The target was the S4 RNA-binding domain of tyrosine--tRNA ligase from Parasynechococcus marenigrum: AKAFYLLSAVGICASSSEARRQIKGGAVRLEGEKIGDPNQEFASAAELEGKVLQLGKKTFRRLTA

The starting antibody Fv, with heavy (HC) and light (LC) chains each numbered sequentially, was: VH: QVQLQESGPGLVKPSQTLSLTCSFSGFSLSTSGVGVGWIRQPSGKGLEWLAHIYSSGRTSYNPSLKSRLTISKDTSKNQVSLKITSVTAADTAVYFCARAGGEHHEFDSWGQGTLVTVSS VL: DIQMTQSTSSLSASVGDRVTITCRASQSIGPVLNWYQQKPGKAVKLLIYWASNLESGVPSRFSGSGSGTDYTLTISSLQQEDFATYFCQQNLKSPYTFGQGTKLEIK

Folding the sequences together gives this model.
Amino acid sequence: AKAFYLLSAVGICASSSEARRQIKGGAVRLEGEKIGDPNQEFASAAELEGKVLQLGKKTFRRLTA
Amino acid sequence: QVQLQESGPGLVKPSQTLSLTCSFSGFSLSTSGVGVGWIRQPSGKGLEWLAHIYSSGRTSYNPSLKSRLTISKDTSKNQVSLKITSVTAADTAVYFCARAGGEHHEFDSWGQGTLVTVSS
Amino acid sequence: DIQMTQSTSSLSASVGDRVTITCRASQSIGPVLNWYQQKPGKAVKLLIYWASNLESGVPSRFSGSGSGTDYTLTISSLQQEDFATYFCQQNLKSPYTFGQGTKLEIK
Repeated sequence: AKAFYLLSAVGICASSSEARRQIKGGAVRLEGEKIGDPNQEFASAAELEGKVLQLGKKTFRRLTA
Repeated sequence: QVQLQESGPGLVKPSQTLSLTCSFSGFSLSTSGVGVGWIRQPSGKGLEWLAHIYSSGRTSYNPSLKSRLTISKDTSKNQVSLKITSVTAADTAVYFCARAGGEHHEFDSWGQGTLVTVSS
Repeated sequence: DIQMTQSTSSLSASVGDRVTITCRASQSIGPVLNWYQQKPGKAVKLLIYWASNLESGVPSRFSGSGSGTDYTLTISSLQQEDFATYFCQQNLKSPYTFGQGTKLEIK
């Protein structure tokens, strides 16, 4: 799954366009590390389980599946 | 009713491998978003996180101990195991297992702990 | 690694007191901080998750607050059963680290 889709699928961003903008703008972190490429691929949902997705300074979501 | 119970050898000689088992009931590691972690506490000291294993099989280890730790699960038996190789006196502690639950909380149910003493 | 500091290792108080226990993270962890209670011979108990959410079954006299790097656990009217050691813990980023603990003792 691509990073921009993950943000919209979990509901942290309202749209794919917003997700792409926030990633390119440097607002997104996964397990504390910045994601810069909206098209970055993740191998599987299982490899993300338990990691915290962060948008800006105030929005945090722990990934479950 | 979630319950966890640790079992271990009580006494281990230096340089040996410490093996611990967490047996639990009231939840299953087949459920997405659930994991089991191990935490230890040396006498009179604070808590130290050791390792997690999630329902997906993903593992996470404290990097200070990673080369000596192996966590594994047996979902059908509701068990999680931890091995610590090459133990020293510094590994003497009470060992806890705990459920790592849902998106908003960590370690929401703990076992009572089991004391392991490393002594020659 | 994110270090969690509880500057007070021991605190004396009387039944009925309002008690505040503090915790500081070495870097911002947002809301991703938990509080635990430990009594000798008993399983550790989760009190507060994600800074301010009261775990089910925990008395309402317990509350948590804070964000960023500075967090507090408050007991509004101390009861006999509240004498214990309290730990904060961040679970934003592995390794999931704990504070050193604050032991709350009878005055």

All structures and binding outcomes were predicted from modeled complexes, and none was measured.

The first mutant changed Y to R at HC position 54 and K to H at LC position 93. The tyrosine had rested against target E49 and G50, while the lysine grazed E31. Predicted affinity came out behind that of the starting design, which remained the incumbent. No reliable pose emerged to explain why.

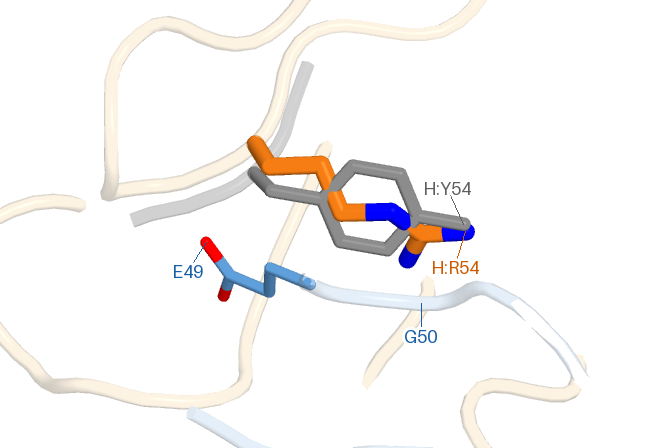
Y to R at HC position 54 near target E49 and G50, with the old side chain gray, the new orange and target residues blue. In every panel, a dashed line is a polar contact in that particular model; a bond that most other predictions lack is treated as absent in the text.

The second mutant changed S to H at HC position 32 and L to Y at LC position 92. The serine had brushed target E49, T64 and A65, and the leucine lay against V52 and F60. Predicted binding went up, and this became the incumbent. The histidine only grazed A65. The tyrosine kept leucine's partners, added target G32 and Q54, and hydrogen-bonded to Q54. A hydroxyl-tipped ring plausibly suited this hydrophobic patch with its polar rim, although neither mutation was tested alone.

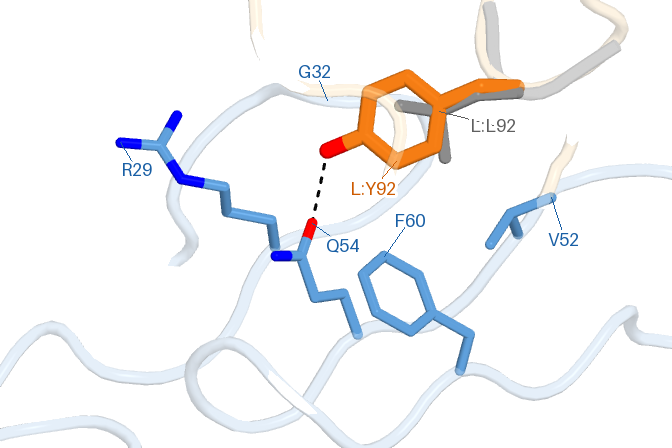
L to Y at LC position 92, with target G32, V52, Q54 and F60.

Next came H to D at HC position 32, which had skimmed target A65, and S to H at LC position 94, whose backbone hydrogen-bonded to target E31. In the model, the pair left binding about the same, and neither was kept. Both new residues engaged those partners more closely, but LC K93 lost a salt bridge to target E33, perhaps offsetting the gains.

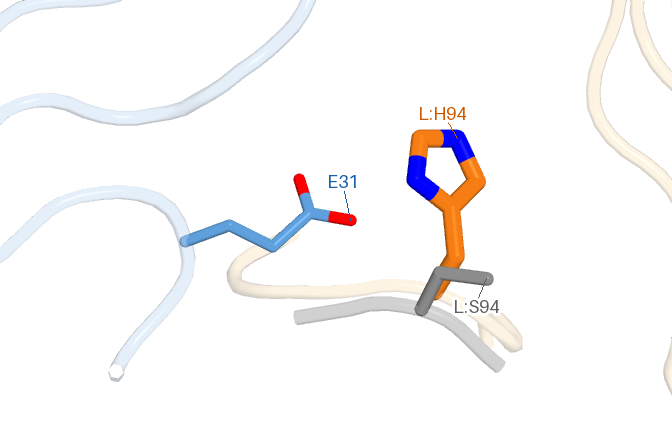
S to H at LC position 94, with target E31.

The fourth mutant changed S to Y at HC position 56 and Y to R at LC position 92. The serine had touched target A46 and hydrogen-bonded to E49, while the tyrosine covered the V52 and F60 patch. Against the incumbent, the mutant lost heavily on predicted affinity. It could not be placed reliably, though a charge probably suited that patch poorly.

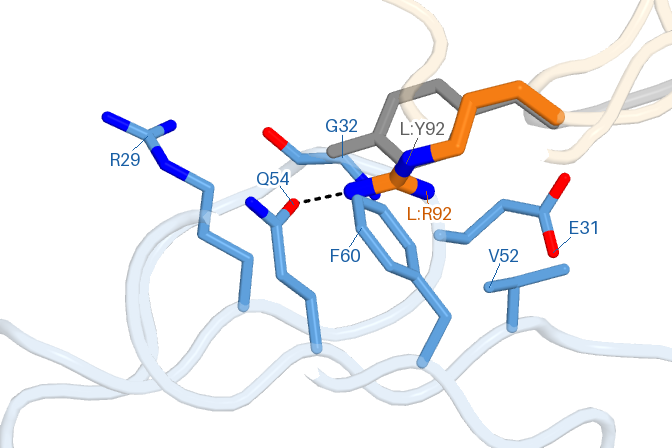
Y to R at LC position 92, with target V52, Q54 and F60.

The fifth combined G to Y at HC position 33, which had grazed target E49 and T64, with Y to D at LC position 92, over the same patch as before. The complex was predicted to form far less readily. Without a dependable pose, crowding by tyrosine and burial of aspartate's charge remained conjectures.

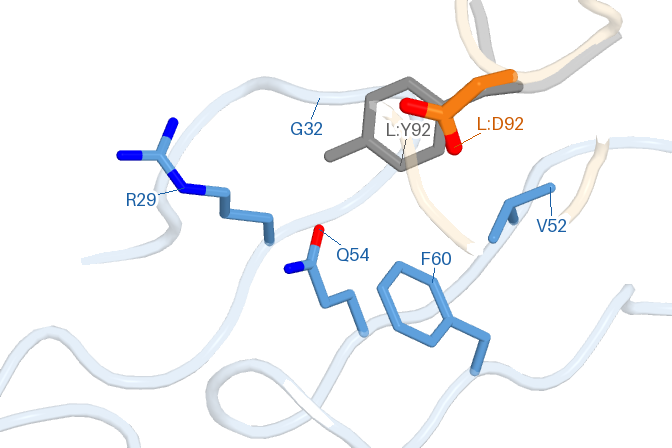
Y to D at LC position 92, laid onto the earlier pose beside target V52, Q54 and F60.

The sixth changed H to Q at HC position 104 and Y to L at LC position 92. The histidine's backbone had hydrogen-bonded to target R62, and the tyrosine to Q54. Modeled binding was likely worse than the incumbent's. Glutamine preserved the backbone bond, whereas leucine reached only V52 and F60, pointing to the missing tyrosine as the cause.

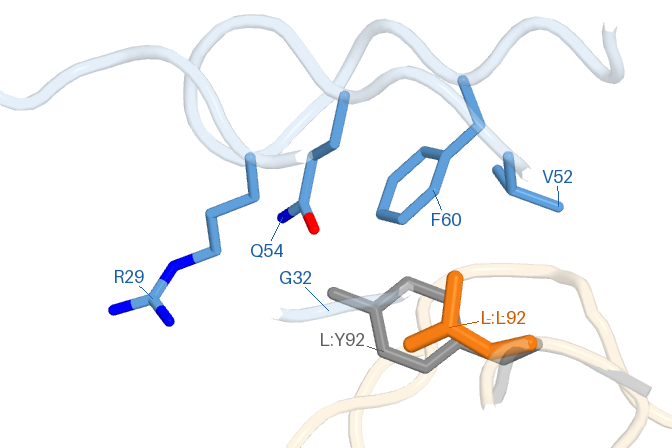
Y to L at LC position 92, with target G32, V52, Q54 and F60.

The seventh replaced two tyrosines: Y to H at HC position 54, against target E49 and G50, and Y to N at LC position 92, against target G32, V52, Q54 and F60. Its computed affinity came out far behind. No trustworthy pose resulted, but smaller polar residues may have covered these surfaces poorly.

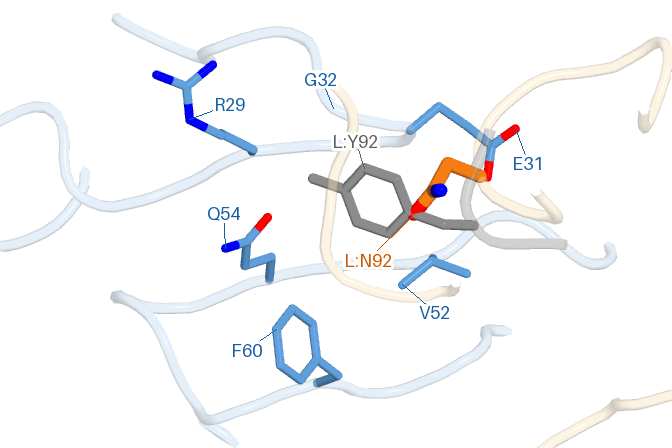
Y to N at LC position 92, with target V52, Q54 and F60.

The eighth paired G to D at HC position 33, beside target E49 and T64, with Y to L at LC position 92, the partner of target Q54. Expected binding went down. Aspartate met T64, leucine held only V52, and LC S94 lost its bond to target E31. Repulsion from E49 may have compounded the loss of the ring.

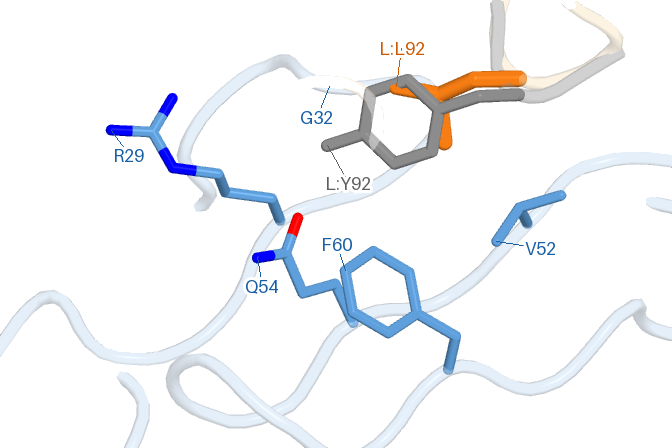
Y to L at LC position 92, beside target V52, Q54 and F60.

The ninth changed S to L at HC position 56 and H to Q at HC position 105. The serine had contacted target A46 and hydrogen-bonded to E49 through both backbone and side chain, while the histidine leaned on R62. In the model, the binder appeared better at binding, and both mutations were carried forward. Leucine kept the backbone bond and nestled against target A45, A46 and E49, glutamine reached R62 and T64, and HC S55 gained a backbone bond to E49. Nonpolar contact with the helical alanines may have outweighed the lost hydroxyl, though the two contributions were not separated.

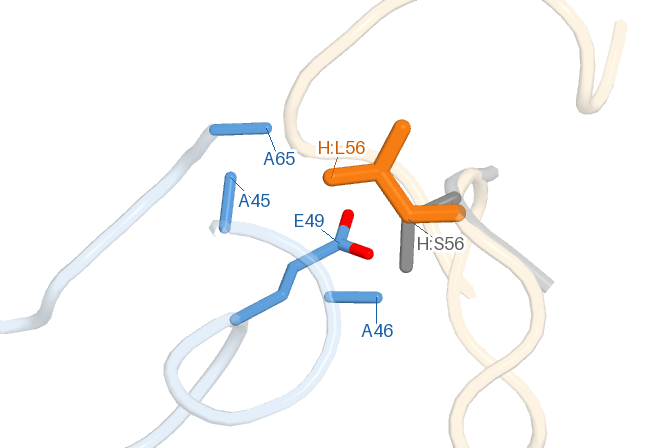
S to L at HC position 56, with target A45, A46 and E49.

The tenth changed L to F at HC position 56, on those alanines, and S to Y at LC position 94, whose backbone bonded to target E31. It lost to the incumbent by a wide margin on predicted affinity. Phenylalanine added target A65, but tyrosine lay against E31 without the backbone bond, and HC Q105 left target T64. Either ring might have been too bulky.

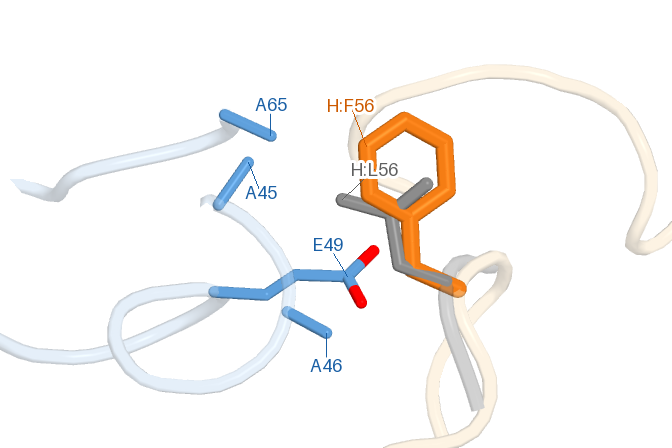
L to F at HC position 56, with target A45, A46, E49 and A65.

The eleventh changed Y to K at HC position 54 and R to N at HC position 58. The tyrosine had covered target E49 and G50. The arginine lay along A46, E47 and the like-charged K51, bonding to the backbone of E49. The modeled complex formed less readily. Lysine made a salt bridge and asparagine a hydrogen bond to E49, but HC S55 and L56 lost their bonds to it. The new pairings apparently could not replace that network.

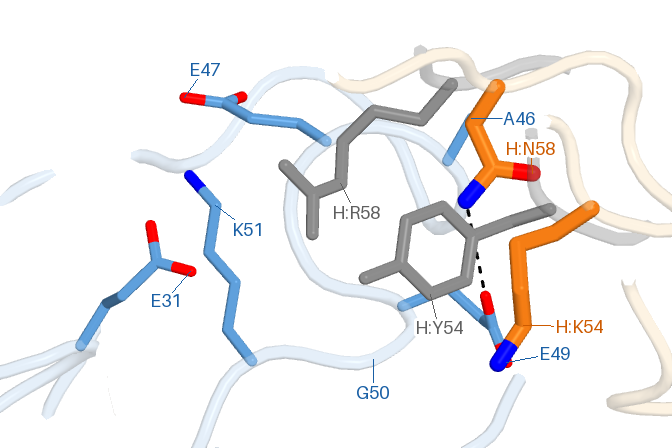
Y to K at HC position 54 and R to N at HC position 58, with target A46, E47, E49, G50 and K51.

The twelfth changed P to Y at LC position 31, against target F60, and K to N at LC position 93, against target E31. Its computed binding was likely much worse than the incumbent's. Both contacts survived and tyrosine bonded to the backbone of target K58, but LC Y92 lost target V52. Removing the rigid proline or the positive charge may have unsettled the fit.

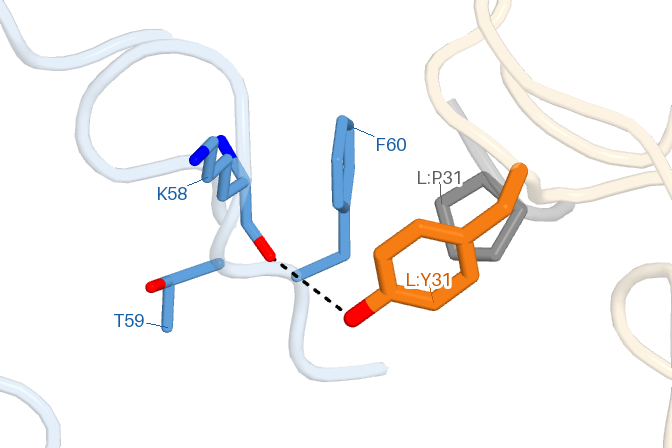
P to Y at LC position 31, with target K58, T59 and F60.

The thirteenth changed G to A at HC position 33, near target E49 and T64, and R to K at HC position 58, along target A46, E47 and K51. Predicted affinity fell behind the incumbent's. Alanine met T64, and lysine retained most of arginine's interactions, so the contacts offered no clear explanation.

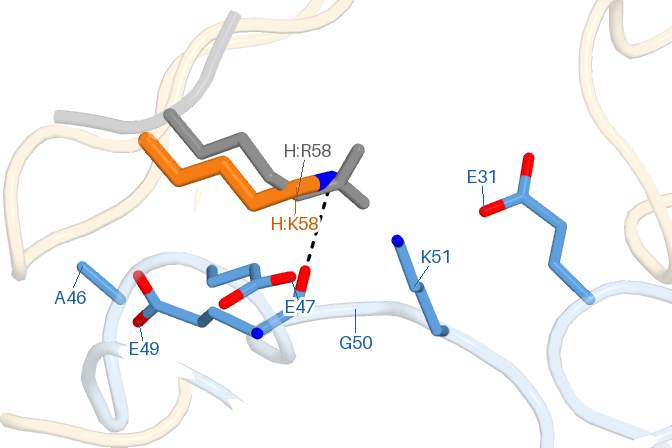
R to K at HC position 58, with target A46, E47, E49 and K51.

The fourteenth changed Q to T at HC position 105, against target R62 and T64, and Y to L at LC position 92, against target G32, V52, Q54 and F60. Predicted binding went down. Threonine hydrogen-bonded to R62 and HC E106 gained a salt bridge to it, but HC H104 lost its bond there. Leucine again gave up G32 and Q54, a plausible common cause in these reversions.

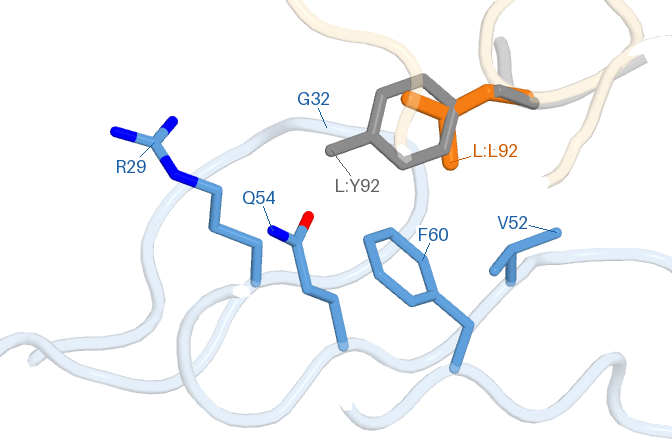
Y to L at LC position 92, near target G32, V52, Q54 and F60.

The fifteenth changed E to K at HC position 103, which had no stable contact, and Y to W at LC position 96, which brushed target E31, G50 and R62. In the model, binding appeared better, and this became the incumbent. Lysine merely grazed R62 and T64, and tryptophan R62, while LC V32 gained target V52 and HC Q105 lost target T64. These small shifts did not explain the improvement.

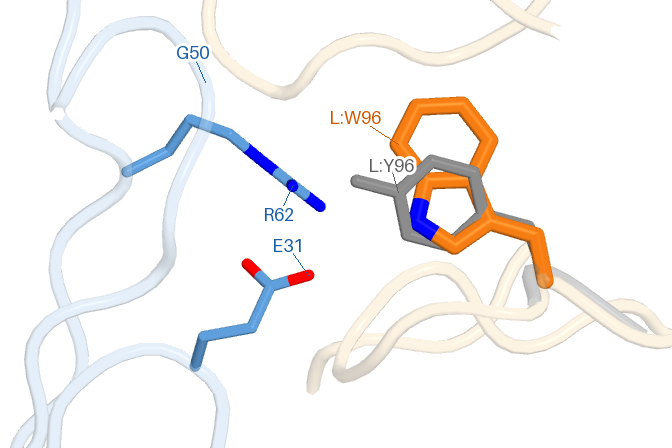
Y to W at LC position 96, with target E31, G50 and R62.

The sixteenth changed G to Y at HC position 33, lightly touching target E49 and T64, and S to N at LC position 94, backbone-bonded to target E31. It lost heavily on predicted affinity. Tyrosine pressed against E49, T64 and A65 and bonded to the T64 backbone, while asparagine scarcely reached E31. Crowding or the lost E31 bond may have outweighed the added contacts.

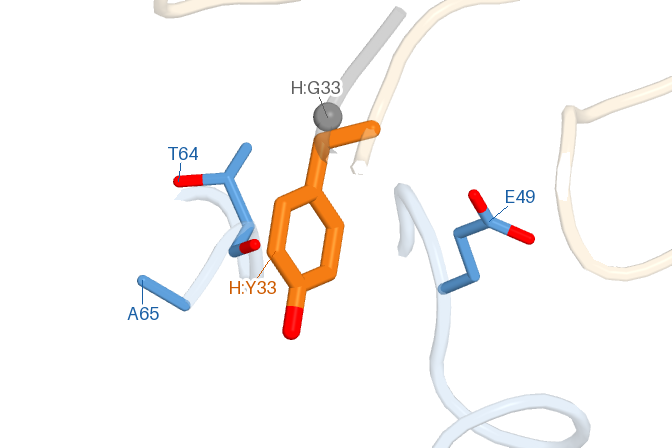
G to Y at HC position 33, with target E49, T64 and A65.

The seventeenth changed H to N at HC position 32, by then without a steady partner, and N to I at LC position 91, which bonded to target R62 through backbone and side chain. The complex was predicted to form less readily. The new asparagine bonded to the backbone of target A65, but isoleucine kept only the backbone bond to R62, and LC V32 lost target V52. A nonpolar side chain probably made a poorer partner for arginine.

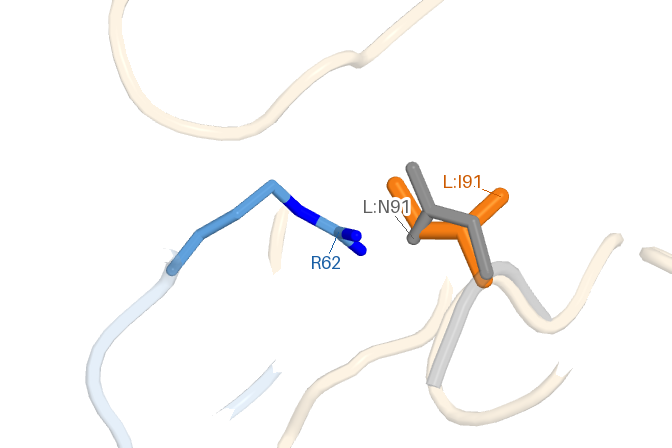
N to I at LC position 91, with target R62.

The best design overall was the fifteenth mutant: VH: QVQLQESGPGLVKPSQTLSLTCSFSGFSLSTHGVGVGWIRQPSGKGLEWLAHIYSLGRTSYNPSLKSRLTISKDTSKNQVSLKITSVTAADTAVYFCARAGGKHQEFDSWGQGTLVTVSS VL: DIQMTQSTSSLSASVGDRVTITCRASQSIGPVLNWYQQKPGKAVKLLIYWASNLESGVPSRFSGSGSGTDYTLTISSLQQEDFATYFCQQNYKSPWTFGQGTKLEIK

It had acquired HC H32, L56, K103 and Q105, and LC Y92 and W96. It was predicted to bind far better than the start, with moderate confidence in the modeled interface.

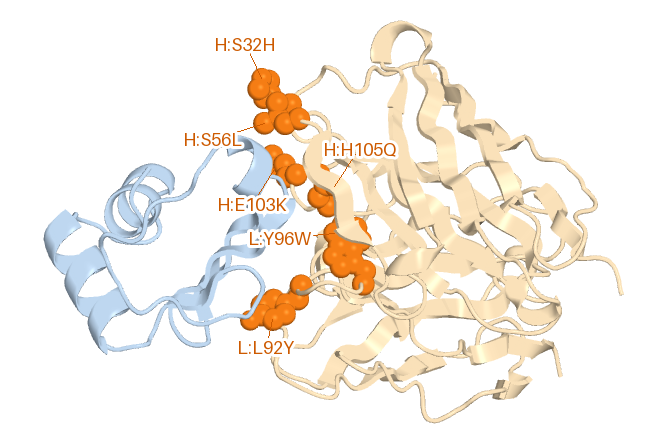
The final complex, with the target pale blue, the binder pale orange and side chains differing from the start as orange spheres.

Although mutations always came in pairs, the predictions favored a consistent arrangement. Tyrosine at LC 92 covered target V52 and F60 while bonding to Q54, flanked by LC P31, V32 and W50. A medium-sized aliphatic residue at HC 56 met the helical alanines, with HC Y54, S55 and R58 holding target E49. Polar LC N91 and the HC 104 backbone secured target R62, while positive LC K93 and small LC S94 engaged target E33 and E31. The predictions disfavored mutants that replaced LC Y92 or HC Y54, enlarged HC G33, or traded established backbone hydrogen bonds for extra side-chain contacts.